Interviewer: This site on a DUF3310 domain-containing protein is mostly helical, with charged and greasy side chains close together. How does a binder cover the greasy ones without stranding the charges? Ours is a 125-residue nanobody, numbered sequentially along the chain.

Target: MADDPINPKHYAGTECAEIGERLTGNSYQVLKYNWRLGKKDAATIELGKSIWYLDREIELAWAGWRPPTALVLPTDAWFYERYRHRDDHVQAVAINLINWNRHGDRDCLHILRAELTKLHHTLEENN

Starting design: QVQLVESGGGSVQAGGSLRLSCAASGYSKNSDIFGWFRQAPGKEREGVAALELNDGKTYYADSVKGRFTVSLDNAKNTVYLQMNSLKPEDTALYYCAAIKIGKGLFGYKDGEYYWGQGTQVTVSA

Structure prediction before any mutation:
Amino acid sequence: MADDPINPKHYAGTECAEIGERLTGNSYQVLKYNWRLGKKDAATIELGKSIWYLDREIELAWAGWRPPTALVLPTDAWFYERYRHRDDHVQAVAINLINWNRHGDRDCLHILRAELTKLHHTLEENN
Amino acid sequence: QVQLVESGGGSVQAGGSLRLSCAASGYSKNSDIFGWFRQAPGKEREGVAALELNDGKTYYADSVKGRFTVSLDNAKNTVYLQMNSLKPEDTALYYCAAIKIGKGLFGYKDGEYYWGQGTQVTVSA
């Protein structure tokens, strides 16, 4: 059937979807590729993909576009209660994407870009 | 300490070109972005173009895409804004900024903006 999962929901990051489905599409892709960042070569590929989507969002933001104001976003309390156990990388990615969607503040996207490109460079050097 | 000096502003007729320069002194590689912003009388300051220092990626406001180009000369620590096909709507005070993006676990930012004094661009019909 069309819904037969190759990637079961608990493995596919049901937690990621709880946040991502409330965000813009590019934000969701950035979150998704950082949610289960793999090791070495897989992480390098995933970071590259996430930077591509992040750059799409930054281009839109500089063009003058902002996320819809009607989005129903996770509160800080909701996020902390559920995800304070996640590593700092995932928390930083999620929080900056939520804040971008909440405030339309381009700096949130650029914070992420600085971190993702630094990590991507580090992984390439260690290969 | 970073100091930014803009130059290259002036008056030009519609369809003309100008090149703005932003010379940084005391600048180090601690900044993450150079940006150009503009403010017309009675309007809010808006982003015009930006350049990421780590890989040279550029971004533009829709109103200037295809007409304006931002670039960096590392040897001179100077950022340029080439403005072609100028329109009266481009009339504004143009600022450059060196921007150090802050970090925060919960998305709080303490970005540091270092602004130039601004240079006037006036485009007559």

Designer: Every structure and binding outcome here is computed, not measured. At the start, the binder's CDR2 loop meets target Arg113 through Glu52, Asn54, Asp55, Lys57 and Tyr59. Binder Phe37, Ala50 and Tyr59 lie against target Trp62, while CDR3 reaches target Asp107, His110 and Ile111. This design is our initial baseline.

Interviewer: Characterise the effect of K109P, in CDR3.

Designer: Predicted binding improves, so this candidate becomes the baseline. Lys109 only grazes target Asp107 and Ile111, whereas proline rests against both and Cys108. Its compact ring probably fits better and may steady the loop.

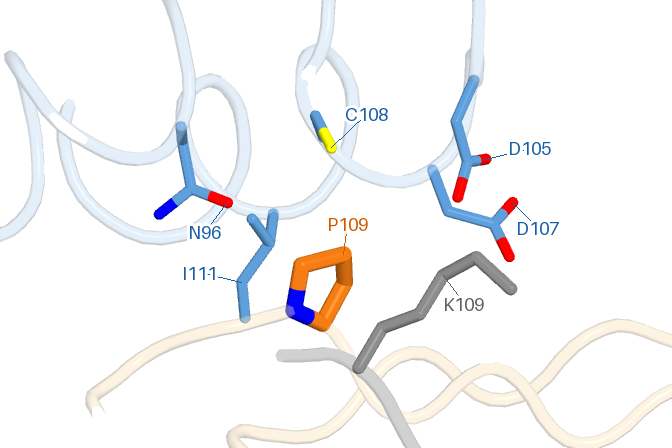
K109P beside target Asp107, Cys108 and Ile111, with the old side chain gray, the new one orange and target residues blue. In every panel, a dashed line is a polar contact in that particular model; the text goes by what most predictions agree on, which may be fewer bonds.

Interviewer: Could D55Q with Y113R boost affinity?

Designer: No, predicted binding falls sharply, and the baseline stays. Binder Asp55 pairs with target Arg113, and binder Tyr113 hydrogen-bonds to target Asp107. The candidate has no reliable placement, so its contacts are unknown and neither edit can be singled out.

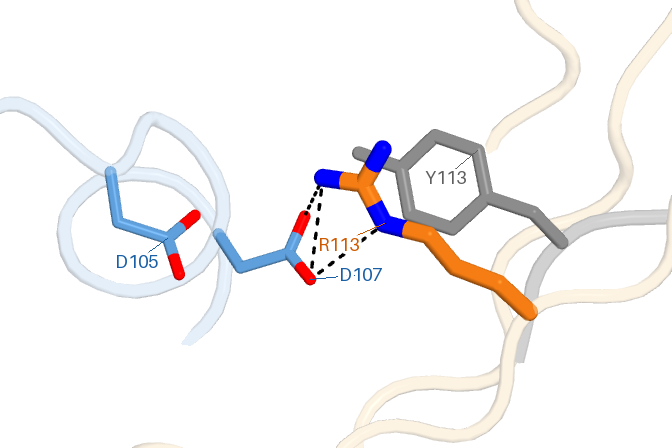
Y113R near target Asp105 and Asp107.

Interviewer: Summarise the consequence of K57R with Y108G.

Designer: Greatly reduced binding is predicted, so both are dropped. Binder Lys57 forms a salt bridge with target Glu59, while binder Tyr108 hydrogen-bonds to target Asp76 and lies against Ile95 and Asn99. Glycine removes that ring, but without a trustworthy model of the complex, the cause stays open.

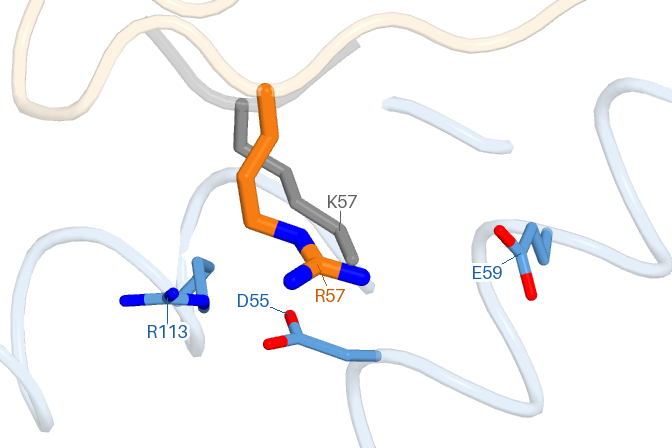
K57R near target Asp55, Glu59 and Arg113.

Interviewer: Would I101L with G111A be a step backward?

Designer: No, a predicted step forward, and both enter the baseline. Binder residue 101 shifts from target Asp107 and Ile111 to His110 and Ile111. Binder Ala111 settles against target Asp107, which glycine scarcely reaches. A closer CDR3 fit may explain the gain, though a little packing is lost elsewhere and the credit cannot be divided.

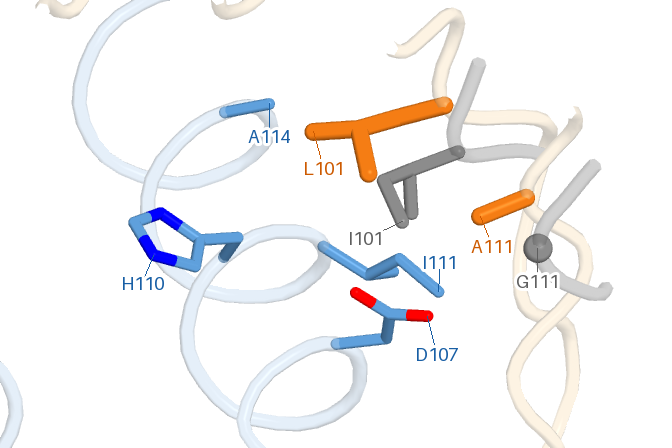
I101L and G111A near target Asp107, His110 and Ile111.

Interviewer: How does a candidate with E52F, L53T, N54I and G104L fare?

Designer: It fares better in the prediction and becomes the baseline. In CDR2, Phe52 gives up glutamate's hydrogen bond to target His110 and lies across His110, Arg113 and Ala114. Ile54 trades hydrogen bonds to target Arg113 and Thr117 for packing on Thr117, Lys118 and His121. Thr53, like the leucine it replaces, makes no lasting contact.

In CDR3, Leu104 nestles among target Ala92, Ile111, Leu112 and Glu115, where glycine offers almost nothing. Even charged side chains have hydrocarbon stems, so burying more nonpolar surface is a plausible reason for the joint gain.

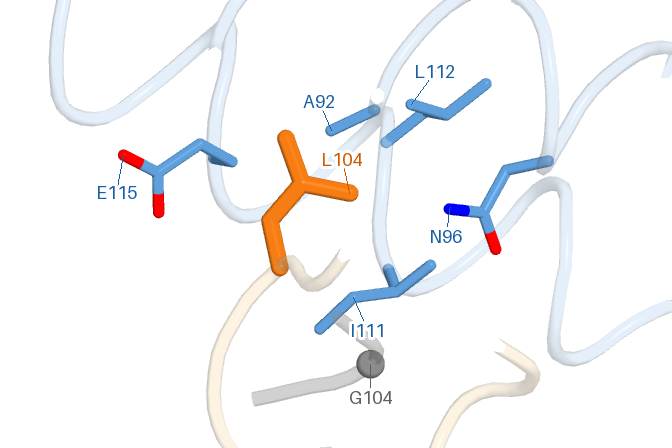
G104L among target Ala92, Ile111, Leu112 and Glu115.

Interviewer: What is the effect of Y59N with L104I?

Designer: Predicted binding is essentially unaltered, and the baseline stays. Binder Tyr59 hydrogen-bonds to target Asp55 and Arg113 and covers Ile58, Glu59 and Trp62; asparagine keeps only Trp62. Binder Ile104 retains leucine's partners except target Ile111. Binder Lys65 takes over from Lys57 in pairing with target Glu59, so the interface may be adjusting around the losses.

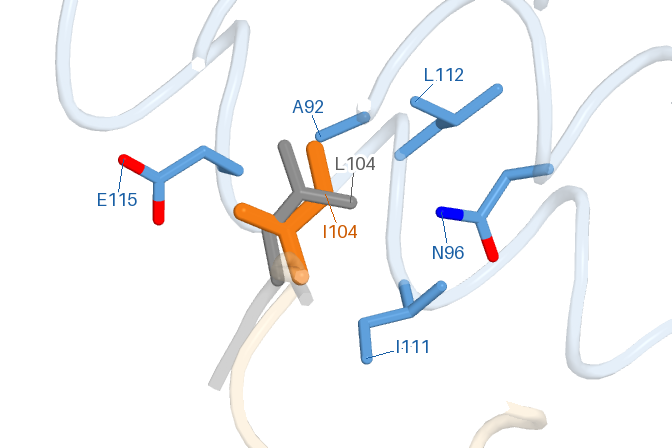
L104I near target Ala92, Ile111, Leu112 and Glu115.

Interviewer: Could D55G strengthen binding?

Designer: No, it is predicted to weaken it, so aspartate stays. The salt bridge to target Arg113 disappears, and glycine merely brushes target His121. Binder Phe52 and Ile54 also lose some packing. This lone edit suggests that the charge pair helps seat CDR2, although glycine's flexibility could contribute.

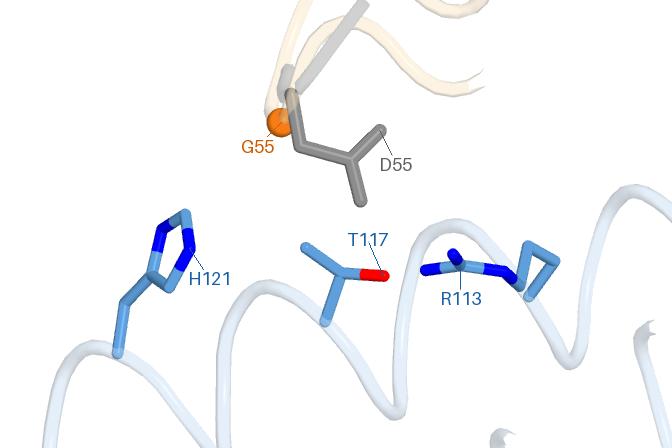
D55G near target Arg113, Thr117 and His121.

Interviewer: Sum up A50H, F52S, Y59R and G102F together.

Designer: Much weaker binding is expected, and none is kept. In the baseline, binder Ala50 and Tyr59 touch target Trp62, Phe52 covers target His110, and Gly102 sits at the edge of target Ile111. The edits strip away aromatic rings and enlarge small residues. Either could hurt, but the candidate's position is too uncertain to tell.

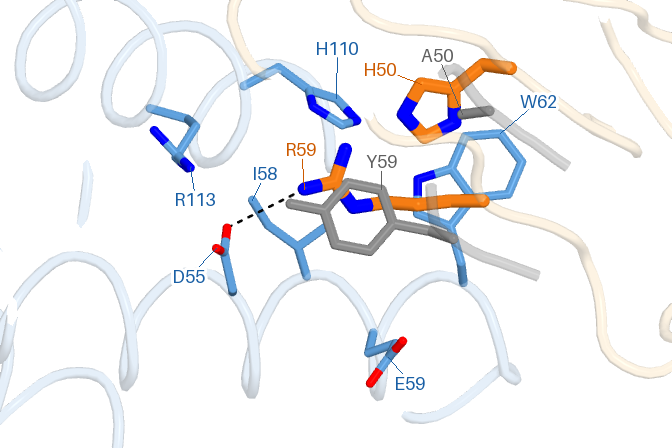
Y59R and A50H near target Glu59, Trp62, His110 and Arg113.

Interviewer: Would F52Y, I54N, Y108H and P109W set the binder back?

Designer: Yes, predicted binding worsens greatly, so the baseline holds. Binder Tyr52 gains a hydrogen bond to target His110 but loses Ala114, and binder Asn54 hardly reaches the target. His108 abandons tyrosine's contacts, which in this baseline are target Asn99, His103, Asp105 and Cys108. Trp109 leaves target Asp107 and Cys108 for Leu112 and Glu115, keeping Ile111. Disturbing both loops together probably matters.

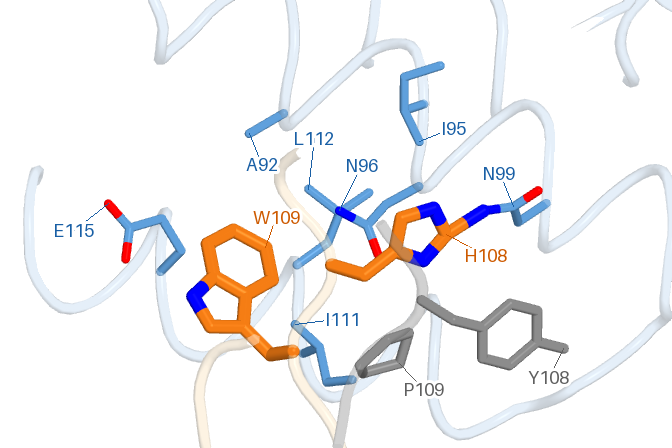
P109W and Y108H near target Asn96, Ile111, Leu112 and Glu115.

Interviewer: How does K57R fare alone?

Designer: About equally in the prediction, so lysine stays. Arginine keeps the salt bridge to target Glu59 and adds one to target Asp55, but brings its positive charge close to target Arg113. Attraction and repulsion may cancel. On this baseline, at least, the edit does not reproduce the collapse predicted when it accompanies Y108G.

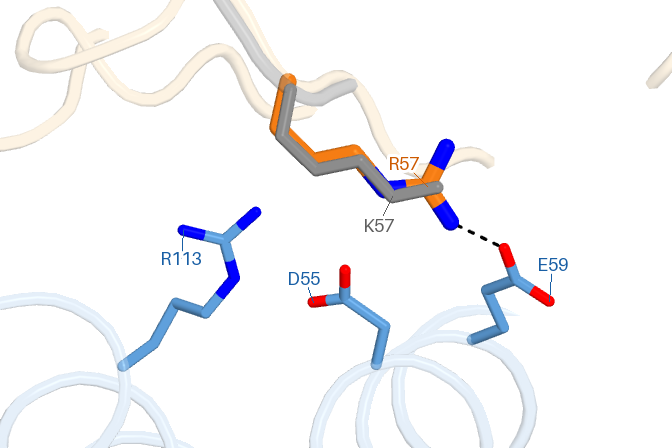
K57R beside target Asp55, Glu59 and Arg113.

Interviewer: Characterise the effect of L104F.

Designer: Modelled binding hardly changes, and leucine stays. Phenylalanine keeps the same partners and adds target Val93, while binder Leu105 gains target Asp88. However, binder Phe106 loses target Gln91, and Pro109 loses target Asp107. The patch seems to accept a larger hydrophobic group without rewarding it.

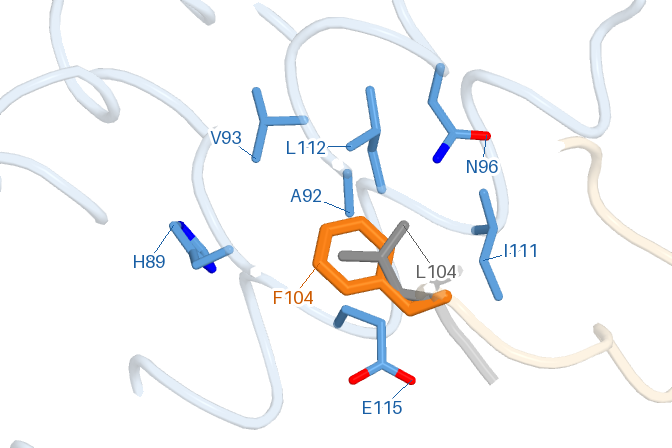
L104F among target Ala92, Val93, Ile111, Leu112 and Glu115.

Interviewer: Could L101T raise affinity?

Designer: No, predicted affinity stays level, and the baseline is unchanged. Threonine touches target His110 and Ile111 as leucine does, and adds Ala114. A smaller, partly polar side chain apparently covers enough of this surface.

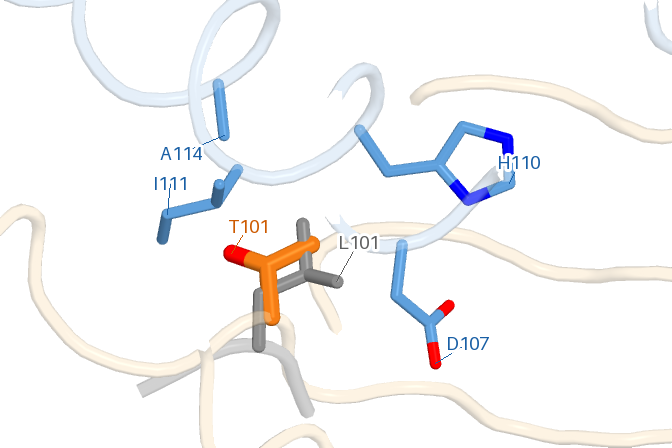
L101T near target His110, Ile111 and Ala114.

Interviewer: What is the consequence of I33L with Y108G?

Designer: Much the same binding is predicted, so neither is adopted. In CDR1, Leu33 rests on target His110 just as isoleucine does. Gly108 gives up tyrosine's packing and its hydrogen bond to target Asp105, leaving a faint contact with Asn99. Binder Asp32 now pairs with target Lys118, and Phe106 reaches target Tyr80. Those gains may compensate, or the tyrosine may contribute less than its contacts suggest.

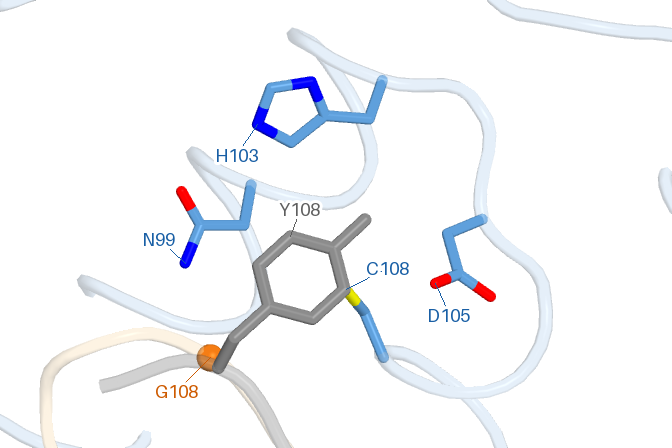
Y108G near target Asn99, His103, Asp105 and Cys108.

Interviewer: Would F52Y alone be a step backward?

Designer: Yes, modelled binding worsens, and phenylalanine stays. Tyrosine adds a hydrogen bond to target His110 but loses Ala114. Binder Lys57 also stops packing on target Arg113, and Tyr59 loses its hydrogen bond there. Accommodating the hydroxyl may shift these neighbours, so a new hydrogen bond need not be a net gain.

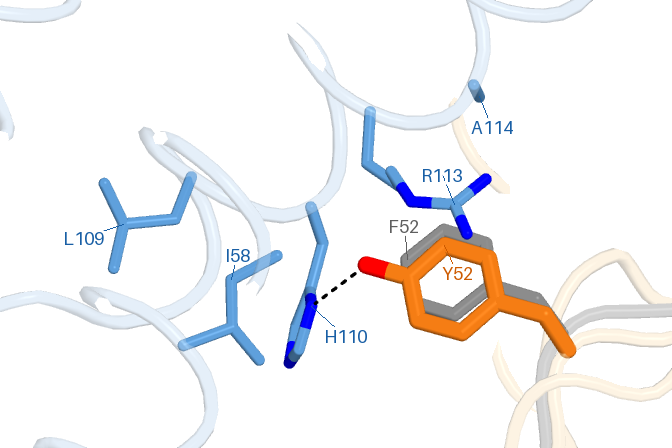
F52Y beside target His110, Arg113 and Ala114.

Interviewer: How do I54Q, D55E, F106L and Y113V fare together?

Designer: Far worse in the prediction, and all are discarded. Binder Glu55 preserves the salt bridge to target Arg113, but Gln54 only skims the helix that isoleucine packs against. Leu106 loses phenylalanine's hold on target Asp88, Gln91 and Ala92, and Val113 loses tyrosine's on target Asp107. The charge pair is apparently not enough with so much packing gone, though no single edit can be blamed.

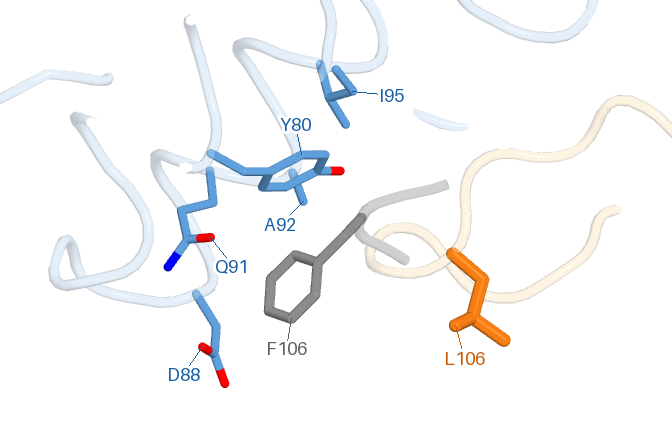
F106L near target Asp88, Gln91 and Ala92.

Interviewer: What is the effect of D55R, L105R, G107E and Y108K?

Designer: Predicted binding suffers, so the baseline stands. Binder Arg55 leaves target Arg113 for Thr117, His121 and a salt bridge with Glu124. Arg105 keeps leucine's backbone hydrogen bond to target Asn96, and Glu107, like glycine, makes only glancing contact. Lys108 retains tyrosine's packing and pairs with target Asp105. Losing the bridge to Arg113 is a plausible cause, consistent with D55G, but binder Phe37 also leaves target Trp62.

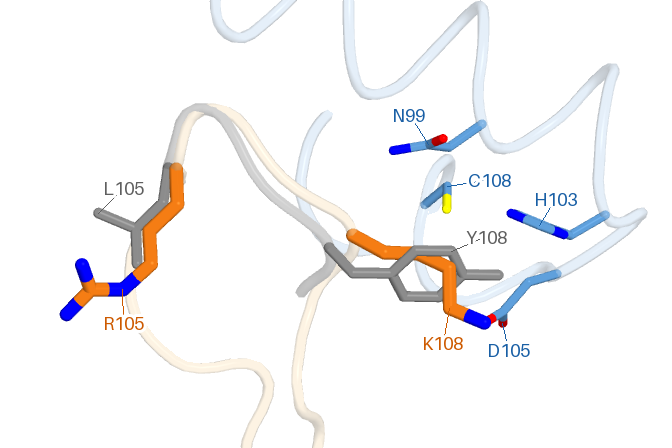
Y108K and L105R near target Asn99, His103, Asp105 and Cys108.

Interviewer: Could Y108A boost binding?

Designer: No, binding is expected to stay level, and tyrosine is retained. Alanine loses target His103, Asp105 and Cys108 and just brushes Asn99, while binder Pro109 slips off target Ile111. The contacts do not explain why this costs so little. Together with the I33L and Y108G candidate, it suggests that the ring is dispensable on this baseline.

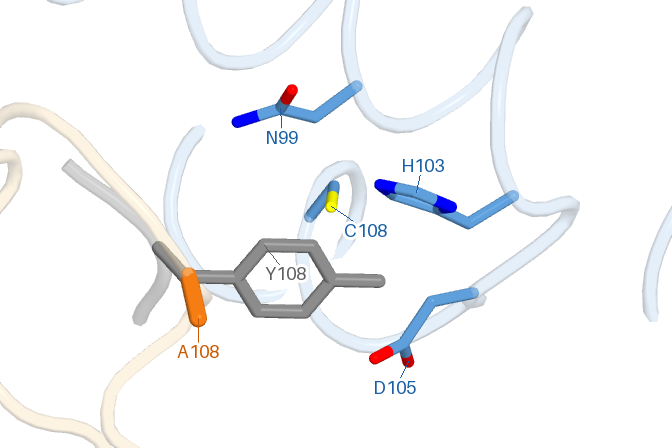
Y108A near target Asn99, His103, Asp105 and Cys108.

Interviewer: Which design comes out best overall?

Designer: The baseline carrying E52F, L53T, N54I, I101L, G104L, K109P and G111A. It is predicted to bind far better than the start, with a confidently modelled interface.

Final design: QVQLVESGGGSVQAGGSLRLSCAASGYSKNSDIFGWFRQAPGKEREGVAALFTIDGKTYYADSVKGRFTVSLDNAKNTVYLQMNSLKPEDTALYYCAAIKLGKLLFGYPDAEYYWGQGTQVTVSA

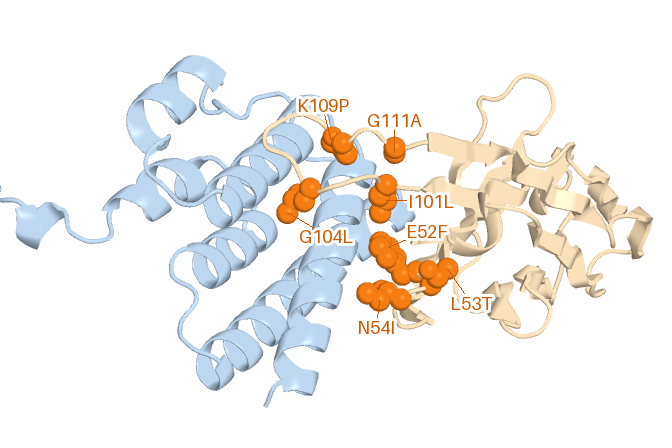
The whole final complex, with the target pale blue, the binder pale orange and side chains that differ from the start as orange spheres.

Interviewer: What does this target want from a binder?

Designer: The predictions favor nonpolar cover along the target helix running from Asp107 to His121, with a charge partner for Arg113. In the binder's CDR2, that means phenylalanine at 52 and aspartate at 55, each supported by a lone edit, and isoleucine at 54, supported only in combinations. Lysine or arginine suits 57, facing target Glu59. Binder Phe37, Ala50 and Tyr59 cover target Trp62, though asparagine at 59 is tolerated alongside L104I.

In the binder's CDR3, they favor proline at 109 and a hydrophobic side chain at 104, where leucine, isoleucine and phenylalanine appear comparable. Leucine or threonine serves at 101, with alanine at 111. Phe106 and Tyr113 look worth keeping, though neither is tested alone, while 108 can be small.

They argue against adding a hydroxyl to binder Phe52, leaving target Arg113 without its acidic partner, and shedding packing in both loops at once. Extra contacts alone are no assurance of better predicted binding.